# Side-chain swaps in an antibody Fv against a Chromobacterium Fe-S protein

A helical phenylalanine, ringed by side chains from both antibody chains, marks this site on the Fe-S protein from Chromobacterium. Much of the remaining surface is acidic.

Target: MSAKRPDSPCIAVCSTAVGDDICRGCARSFDEISQWCFMDEEERELVWQQLPLRQRGLKIAAVFACLPQLHPRDDGEWMSVPCLPWLFRMDGDCLWWRRGEEAARQRDCAGWGPAQVAAFLREQAETDSN

Starting Fv: VH: QVQLQESGPGLVKPSETLSLTCTVSGFSVSKGRWHWVRQAPGKGLEWLGVINGKGLTMYNTPFTSRLTISVDTSKNQFSLKLSSVTAADTAVYYCARQFLHYFSHWGQGTLVTVSS VL: EIVLTQSPDFQSVTPKEKVTITCRASQSIFYYLHWYQQKPDQSPKLLIKHADELESGIPSRFSGSGSGTDFTLTINSLEAEDAATYYCQQSYELRPTFGQGTKLEIK

Modelled complex:
């Protein structure tokens, strides 16, 4: 049996962008918010499935105090921050990161909080700076 | 596989109503977002409006008084009516499906000429 | 309304050249810009989504870049089949708009 969700993820605090026009409250982009009532069920379901993953990425990005940007791809939604050379995403407890379109690297980050993931990404950038 | 095809008269007299139908196959019209876009000869693309499967519409501002878009779920079609046409409404008319943020599928287009 | 201005309007090009087409938005649209190719007597075809994501089945000689107000479509090593009109489209607002088009012809 599927759980019923509200008709939208709005929680009445969708007023300011966090990076790439992402609502601080519901984690939808401004594009997603503006088009929500025209979206069909398949489109809304894709967004609903993405929001928890995006929120986790946003918590990691917030440690850098930079505006994140989203990078949709066929294999998932990647995120970047201006102060790092990475595209990164979380898939469960696994962190994936890559430079541009190079092969992604992975690390099991089970038990890590956002600050630990952020520190790891910064360390990898310093190690990989050549 | 989703396919869209426009149909309707190729010639319409000034001041009359231009009426077109887009037939959708391989997908239910009740589940999509459906657009009309036109292109005057030698000109660029001009968005006219959108309807979703529940009948919610939005029109490009210059057309709000003349344009009606509707959906017929029993025939798996959506339609355009543009009233009080002039020669400026001569164009190729496309129907298109939006998926997420972009126009994923387009019809072949049909030329409608407004002339006496 | 968001106005998209393409440059150039027209370009005559030699095969194998690198071609660059620009699209400038009247306000920031972040990455909500998409590129279409329209060959003569055909409907538009999606090339690039979200400024820089190549649509499946599109040759790798096509690429896109930019964010905010300034966007670029690049064709590396132009082929004869690339003669077409190219349009940018924004999806930042519910009412989409298109650029006026850039026509490429082969010399």
């Amino acid at each position: 049996m599927s759980a019923k969700r509200p008709d939208s993820p709005c929680i009445a605090v969708c007023s300011t962008a966090v990076g790439d026009d992402i609502c601080r409250g519901c984690a939808r982009s401004f594009d997603e918010i503006s088009q929500w009532c025209f979206m069909d069920e398949e489109e809304r379901e894709l967004v609903w499935q993405q929001l928890p993953l995006r929120q986790r990425g946003l918590k990691i990005a917030a440690v850098f105090a930079c505006l994140p940007q989203l990078h949709p791809r066929d294999d998932g939604e990647w995120m970047s921050v201006p102060c790092l050379p990475w595209l990164f995403r979380m898939d469960g407890d696994c962190l994936w990161w890559r430079r541009g379109e190079e092969a992604a690297r992975q690390r099991d980050c089970a038990g890590w909080g956002p600050a630990q993931v952020a520190a790891f990404l910064r360390e990898q950038a310093e190690t990989d700076s050549n | 596989q989703v396919q869209l095809q426009e149909s309707g008269p190729g010639l319409v007299k000034p001041s009359e109503t231009l009426s077109l139908t887009c037939t959708v196959s391989g997908f239910s019209v009740s589940k999509g977002r459906w657009h009309w876009v036109r292109q005057a000869p030698g000109k660029g693309l001009e968005w006219l409006g959108v309807i979703n499967g529940k009948g919610l519409t939005m029109y490009n501002t210059p057309f709000t008084s003349r344009l009606t878009i509707s959906v017929d779920t029993s025939k798996n079609q959506f339609s355009l009516k543009l009233s009080s046409v002039t020669a400026a409404d001569t164009a190729v008319y496309y129907c298109a499906r939006q998926f997420l943020h972009y126009f994923s599928h387009w019809g072949q287009g049909t030329l409608v000429t407004v002339s006496s | 309304e968001i106005v998209l201005t393409q440059s150039p309007d027209f370009q005559s090009v030699t095969p194998k050249e690198k071609v660059t087409i620009t699209c400038r938005a009247s306000q920031s649209i972040f990455y909500y810009l998409h590129w279409y190719q329209q060959k003569p007597d055909q409907s538009p075809k999606l090339l690039i989504k979200h400024a820089d994501e190549l649509e499946s089945g599109i040759p790798s000689r096509f690429s896109g870049s930019g964010s905010g107000t300034d966007f670029t479509l690049t064709i590396n090593s132009l082929e004869a089949e690339d003669a077409a009109t190219y349009y940018c489209q924004q999806s930042y607002e519910l009412r989409p708009t298109f650029g006026q088009g850039t026509k490429l012809e082969i010399k």

All structures and binding effects described here are computed predictions, and none is measured. Binder residues carry the prefix VH or VL and are numbered sequentially along each chain. Unprefixed residues, such as that phenylalanine, F38, belong to the target. Each candidate is compared with the current lead, initially the starting Fv.

## VH F99->N

VH F99, in CDR-H3, rests against E42, E43 and L46 on a target helix. Put simply, swapping it for asparagine is predicted to make this binder stick far less tightly. No reliable pose emerges, so the new contacts are unknown, but a small amide probably cannot cover the helix as the ring does. The starting Fv remains the current lead.

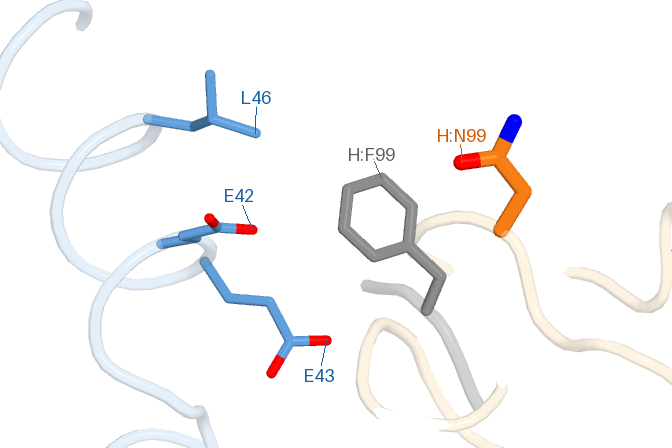
VH F99->N, with the old side chain in gray, the new one in orange and target E42, E43 and L46 in blue. These views use one predicted model apiece and draw its polar contacts as dashes; a bond that most other predictions lack is treated as absent in the text.

## VL E53->I

VL E53, in CDR-L2, lies against R73, with its negative charge close to that of D74. Here isoleucine raises predicted binding, and the swap is carried forward. The new side chain contacts both P72 and R73. It likely helps by covering the nonpolar proline ring and by removing the repulsion from D74.

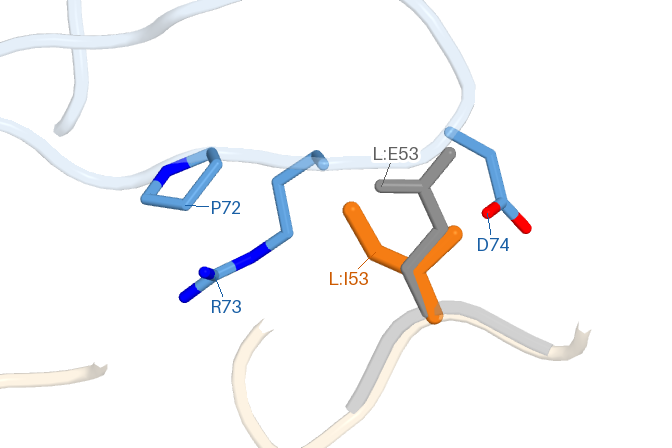
VL E53->I near target P72, R73 and D74, with the old binder overlaid on the new pose.

## VL L94->V

VL L94, in CDR-L3, touches Q35 and F38. If valine is engineered in, the target is expected to find the binder an essentially unchanged partner, and the current lead stays. Valine keeps those contacts and also meets S34, suggesting that a shorter branched side chain covers this spot adequately.

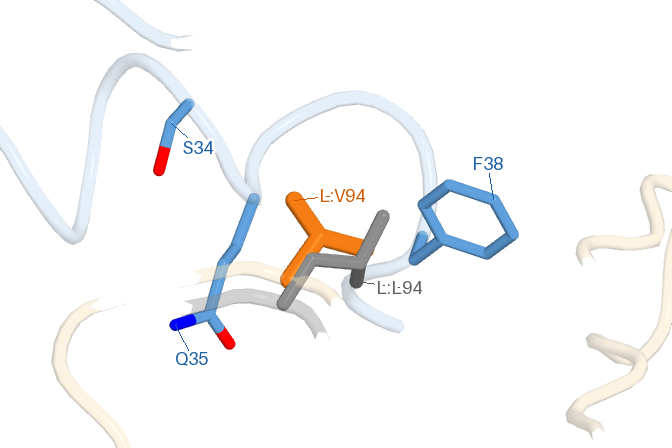
VL L94->V beside target S34, Q35 and F38.

## VL D52->S

VL D52, in CDR-L2, forms a salt bridge with R73. Put simply, serine makes the modelled binder stick more tightly, and this candidate becomes the current lead. Serine only grazes P72 and R73, while elsewhere an unfavorable approach of VH K54 to R44 disappears. The local contacts do not explain the gain, though the salt bridge may not have repaid the cost of stripping water from aspartate.

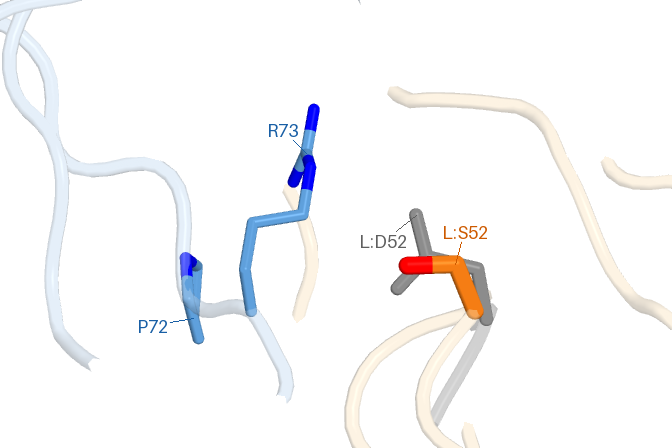
VL D52->S beside target P72 and R73.

## VH L100->R

VH L100, in CDR-H3, leans on E43 and L46 and hydrogen-bonds to E43 through its backbone. Here arginine lowers computed binding and is not kept. The backbone bond survives, but the side-chain packing goes, as does a hydrogen bond from VL Y31 to H71. Arginine finds no salt bridge despite the nearby acids, so it apparently gives up nonpolar contact for nothing in return.

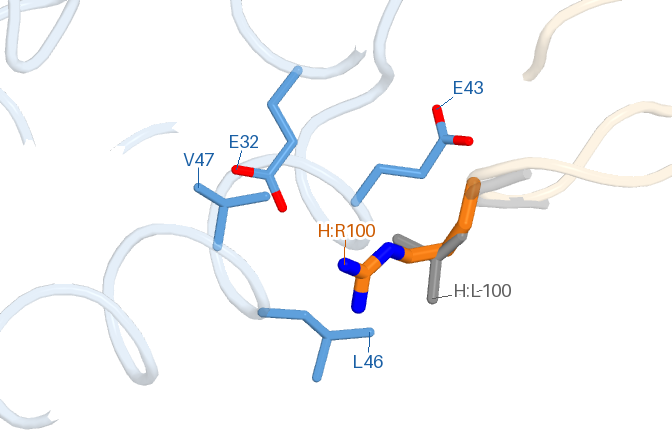
VH L100->R among target E32, E43, L46 and V47.

## VH F99->N with VL S52 and VL I53

The asparagine swap now enters a lead carrying both CDR-L2 changes, in which VH F99 still covers E42, E43 and L46. With it engineered in, the target is predicted to find the binder a looser partner, so phenylalanine stays. Asparagine scarcely reaches E43, VH L100 leaves L46, and VL Y31 loses its hold on H71. A new backbone hydrogen bond from VH G32 to D40 seems too little to replace the lost packing.

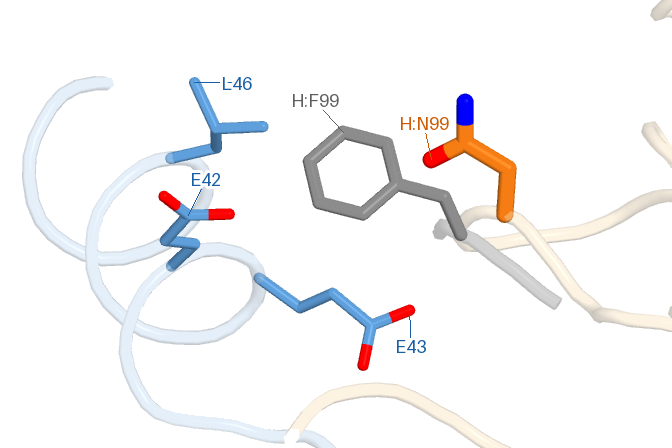
VH F99->N facing target E42, E43 and L46.

## VH H101->G

VH H101, in CDR-H3, hydrogen-bonds to D31. Put simply, glycine is expected to make the binder stick more tightly, and it joins the current lead. Glycine only brushes E43. Q35 trades its hydrogen bond with VH Q98 for one with the VL E93 backbone, and VH K54 again approaches R44. These contacts offer no clear explanation, although removing the side chain may let the loops settle more comfortably.

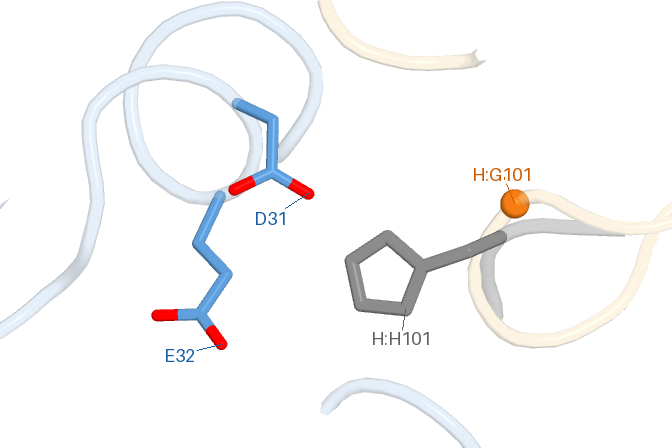
VH H101->G near target D31 and E32.

## VL I53->Q

VL I53 sits against P72 and R73. Here glutamine lowers predicted binding, and isoleucine is retained. Glutamine keeps these contacts and hydrogen-bonds to the R73 backbone, while VL S52 bonds to the P72 backbone and the VL L54 backbone to D74. The added bonds probably just replace bonds to water, leaving a hydrophobic side chain better suited to this patch.

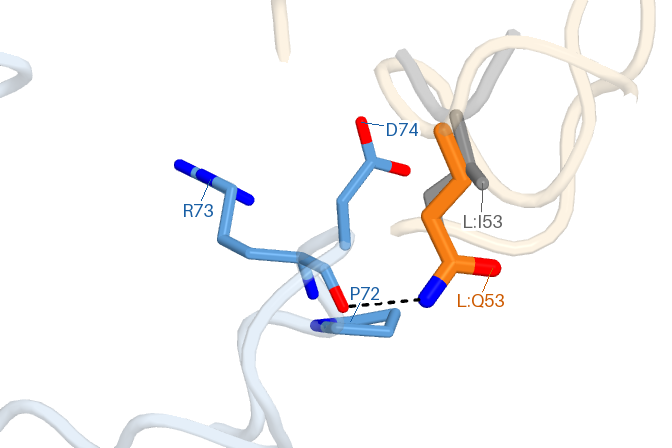
VL I53->Q alongside target P72, R73 and D74.

## VH N52->V

VH N52, in CDR-H2, hydrogen-bonds to the C37 backbone and touches F38. If valine takes its place, the target is expected to find the binder a looser partner, so the swap is dropped. Valine still meets F38, but its side chain cannot form a hydrogen bond. That loss is the likely cause, even though VH K54 no longer lies close to R44.

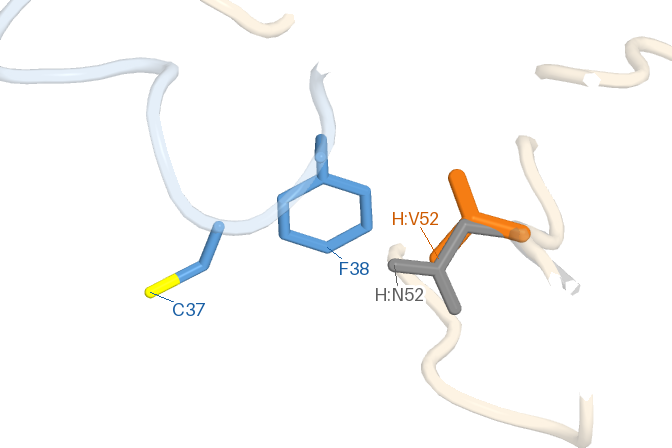
VH N52->V next to target C37 and F38.

## VL Y32->R

In the current lead, VL Y32 of CDR-L1 hydrogen-bonds to D21, S29 and D31 and lies against both aspartates. Put simply, arginine is predicted to make the binder stick more tightly, and the swap is carried forward. It forms salt bridges with D21 and D31 while preserving the S29 bond and the packing against D31. Its positive charge plausibly suits this acidic cluster better than a neutral hydroxyl does.

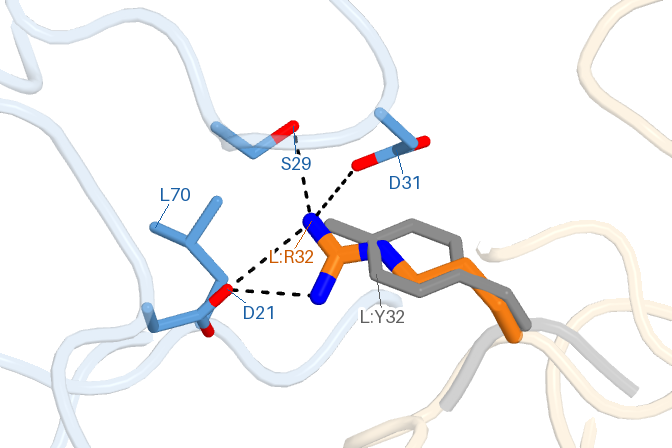
VL Y32->R among target D21, S29, D31 and L70.

## VH L56->V

VH L56, in CDR-H2, contacts C37 and F38. Here valine keeps modelled binding about steady, and the current lead stands. The shorter side chain no longer reaches C37 but stays on F38, which suggests that its contact with the cysteine contributes little.

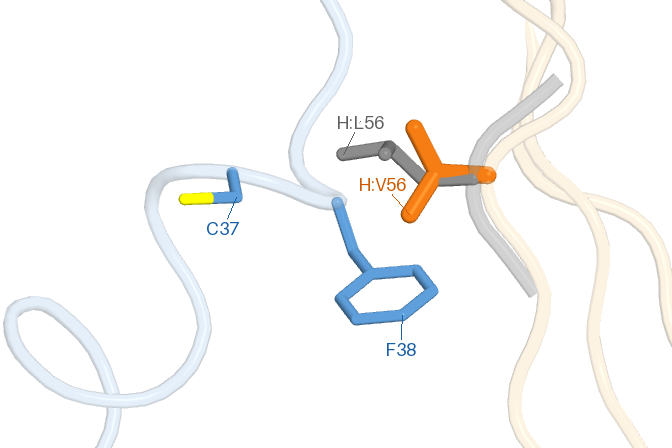
VH L56->V beside target C37 and F38.

## VL L94->T

VL L94 still rests on Q35 and F38. If threonine is engineered in, the target is predicted to find the binder much the same partner, and leucine stays. Threonine touches the same residues, although the VL Y92 backbone loses its hydrogen bond to Q35. The position appears to tolerate a small, partly polar side chain.

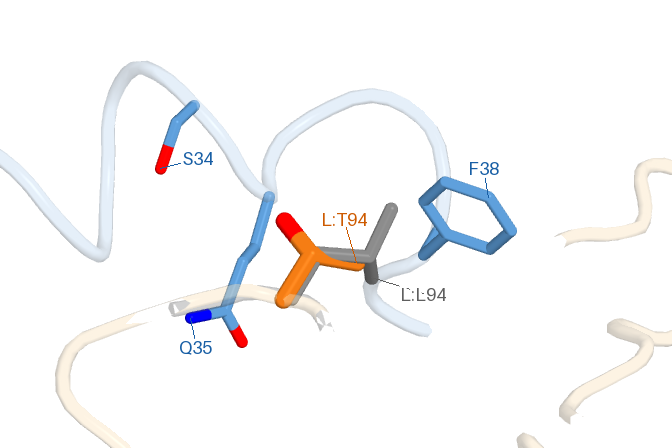
VL L94->T near target S34, Q35 and F38.

## VH G32->L

VH G32, in CDR-H1, makes only glancing contact with D40. Put simply, leucine makes the modelled binder stick less tightly and is not adopted. It reaches E43 and bonds to D40 through its backbone, and VH K54 moves clear of R44. However, VH R33 loses contact with M39, and the VH N52 hydrogen bond shifts from the backbone of C37 to that of F38. The added bulk seems to unsettle well-placed neighbors.

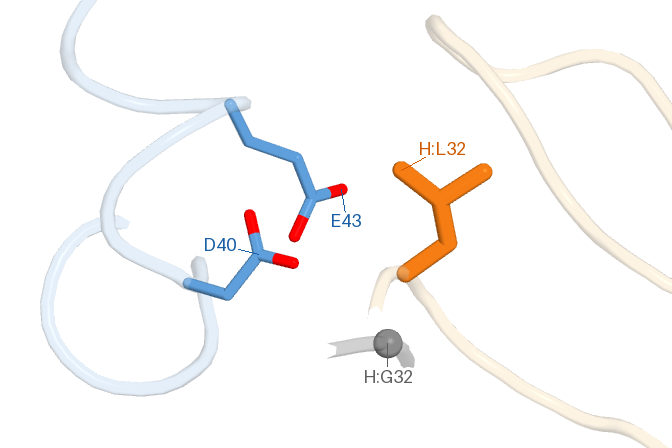
VH G32->L facing target D40 and E43.

## VH T57->A

VH T57, in CDR-H2, lies at the very edge of F38. Here alanine leaves predicted binding about level, and the current lead is unchanged. Alanine is just as marginal to F38, so the threonine side chain probably adds little to the interface.

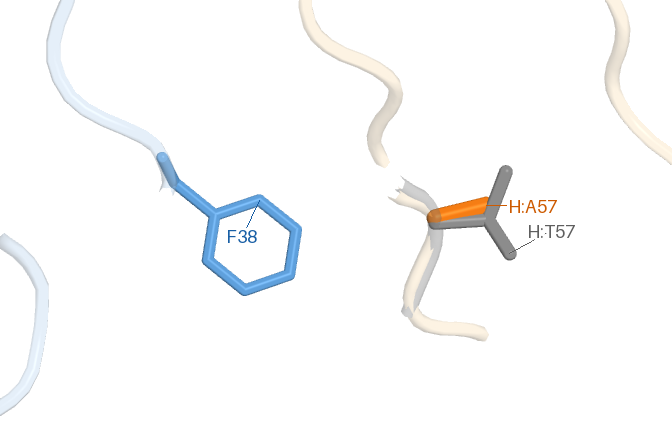
VH T57->A near target F38.

## VL L94->I

VL L94, against Q35 and F38, is swapped for its isomer. With isoleucine engineered in, the target is expected to find an equivalent partner, and the swap is not kept. The local contacts persist, while VH R97 loses its salt bridge to E42 and the VL Y92 and VL E93 backbones lose their bonds to Q35. Those interactions may be marginal or offset elsewhere.

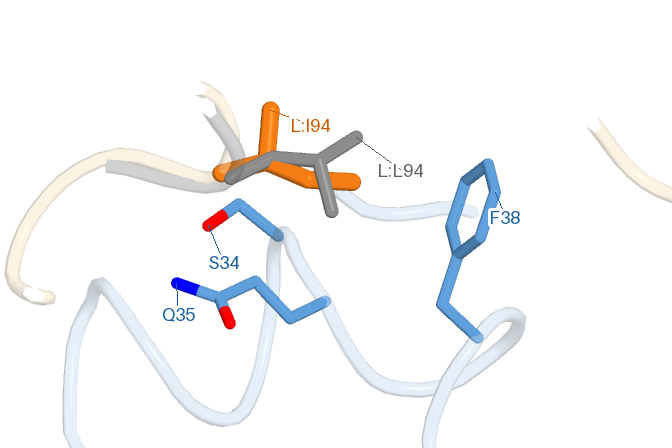
VL L94->I alongside target S34, Q35 and F38.

## VL I53->L

VL I53 covers P72 and R73. Put simply, leucine is predicted to make the binder stick about as before, so isoleucine remains. Leucine extends the contact to D74, while VH F99 slips off L46 and the VL Y92 backbone loses its bond to Q35. Hydrophobic character seems to matter more here than the exact branching.

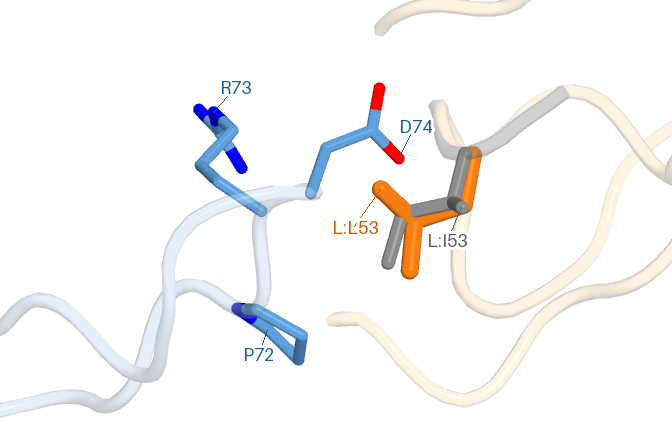
VL I53->L next to target P72, R73 and D74.

## The design with VL E53->I, VL D52->S, VH H101->G and VL Y32->R

The best design overall combines these four swaps. Its predicted binding is far better than that of the starting Fv, and its interface is modelled with confidence.

Final Fv: VH: QVQLQESGPGLVKPSETLSLTCTVSGFSVSKGRWHWVRQAPGKGLEWLGVINGKGLTMYNTPFTSRLTISVDTSKNQFSLKLSSVTAADTAVYYCARQFLGYFSHWGQGTLVTVSS VL: EIVLTQSPDFQSVTPKEKVTITCRASQSIFYRLHWYQQKPDQSPKLLIKHASILESGIPSRFSGSGSGTDFTLTINSLEAEDAATYYCQQSYELRPTFGQGTKLEIK

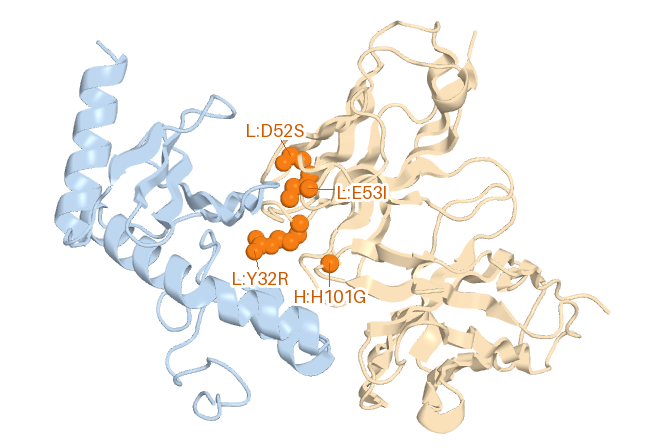
The whole final complex, with the target in pale blue, the binder in pale orange and side chains that differ from the start as orange spheres.

## What this target wants from a binder

The predictions favor nonpolar cover on the helix bearing E43 and L46, supplied by an aromatic ring at VH 99 and leucine at VH 100. Beside P72 and R73 they favor isoleucine or leucine at VL 53, with serine over aspartate at VL 52. Positive charge is favored where it reaches acidic partners, as VL R32 does at D21 and D31. VH R33 and VH R97 also form salt bridges, though no candidate tests them.

Around F38, the predictions favor asparagine at VH 52, bonded to the C37 backbone, with the untested VH V50 and VH M58 lining the ring. VH 56, VH 57 and VL 94 tolerate the modest changes tried. Glycine fares better than histidine at VH 101 and better than leucine at VH 32.

The computed outcomes argue against a small polar residue at VH 99, arginine at VH 100, an acid or amide at VL 53, bulk at VH 32 and loss of the hydrogen bond at VH 52. They favor matching each side chain to its own patch of the target over simply adding contacts.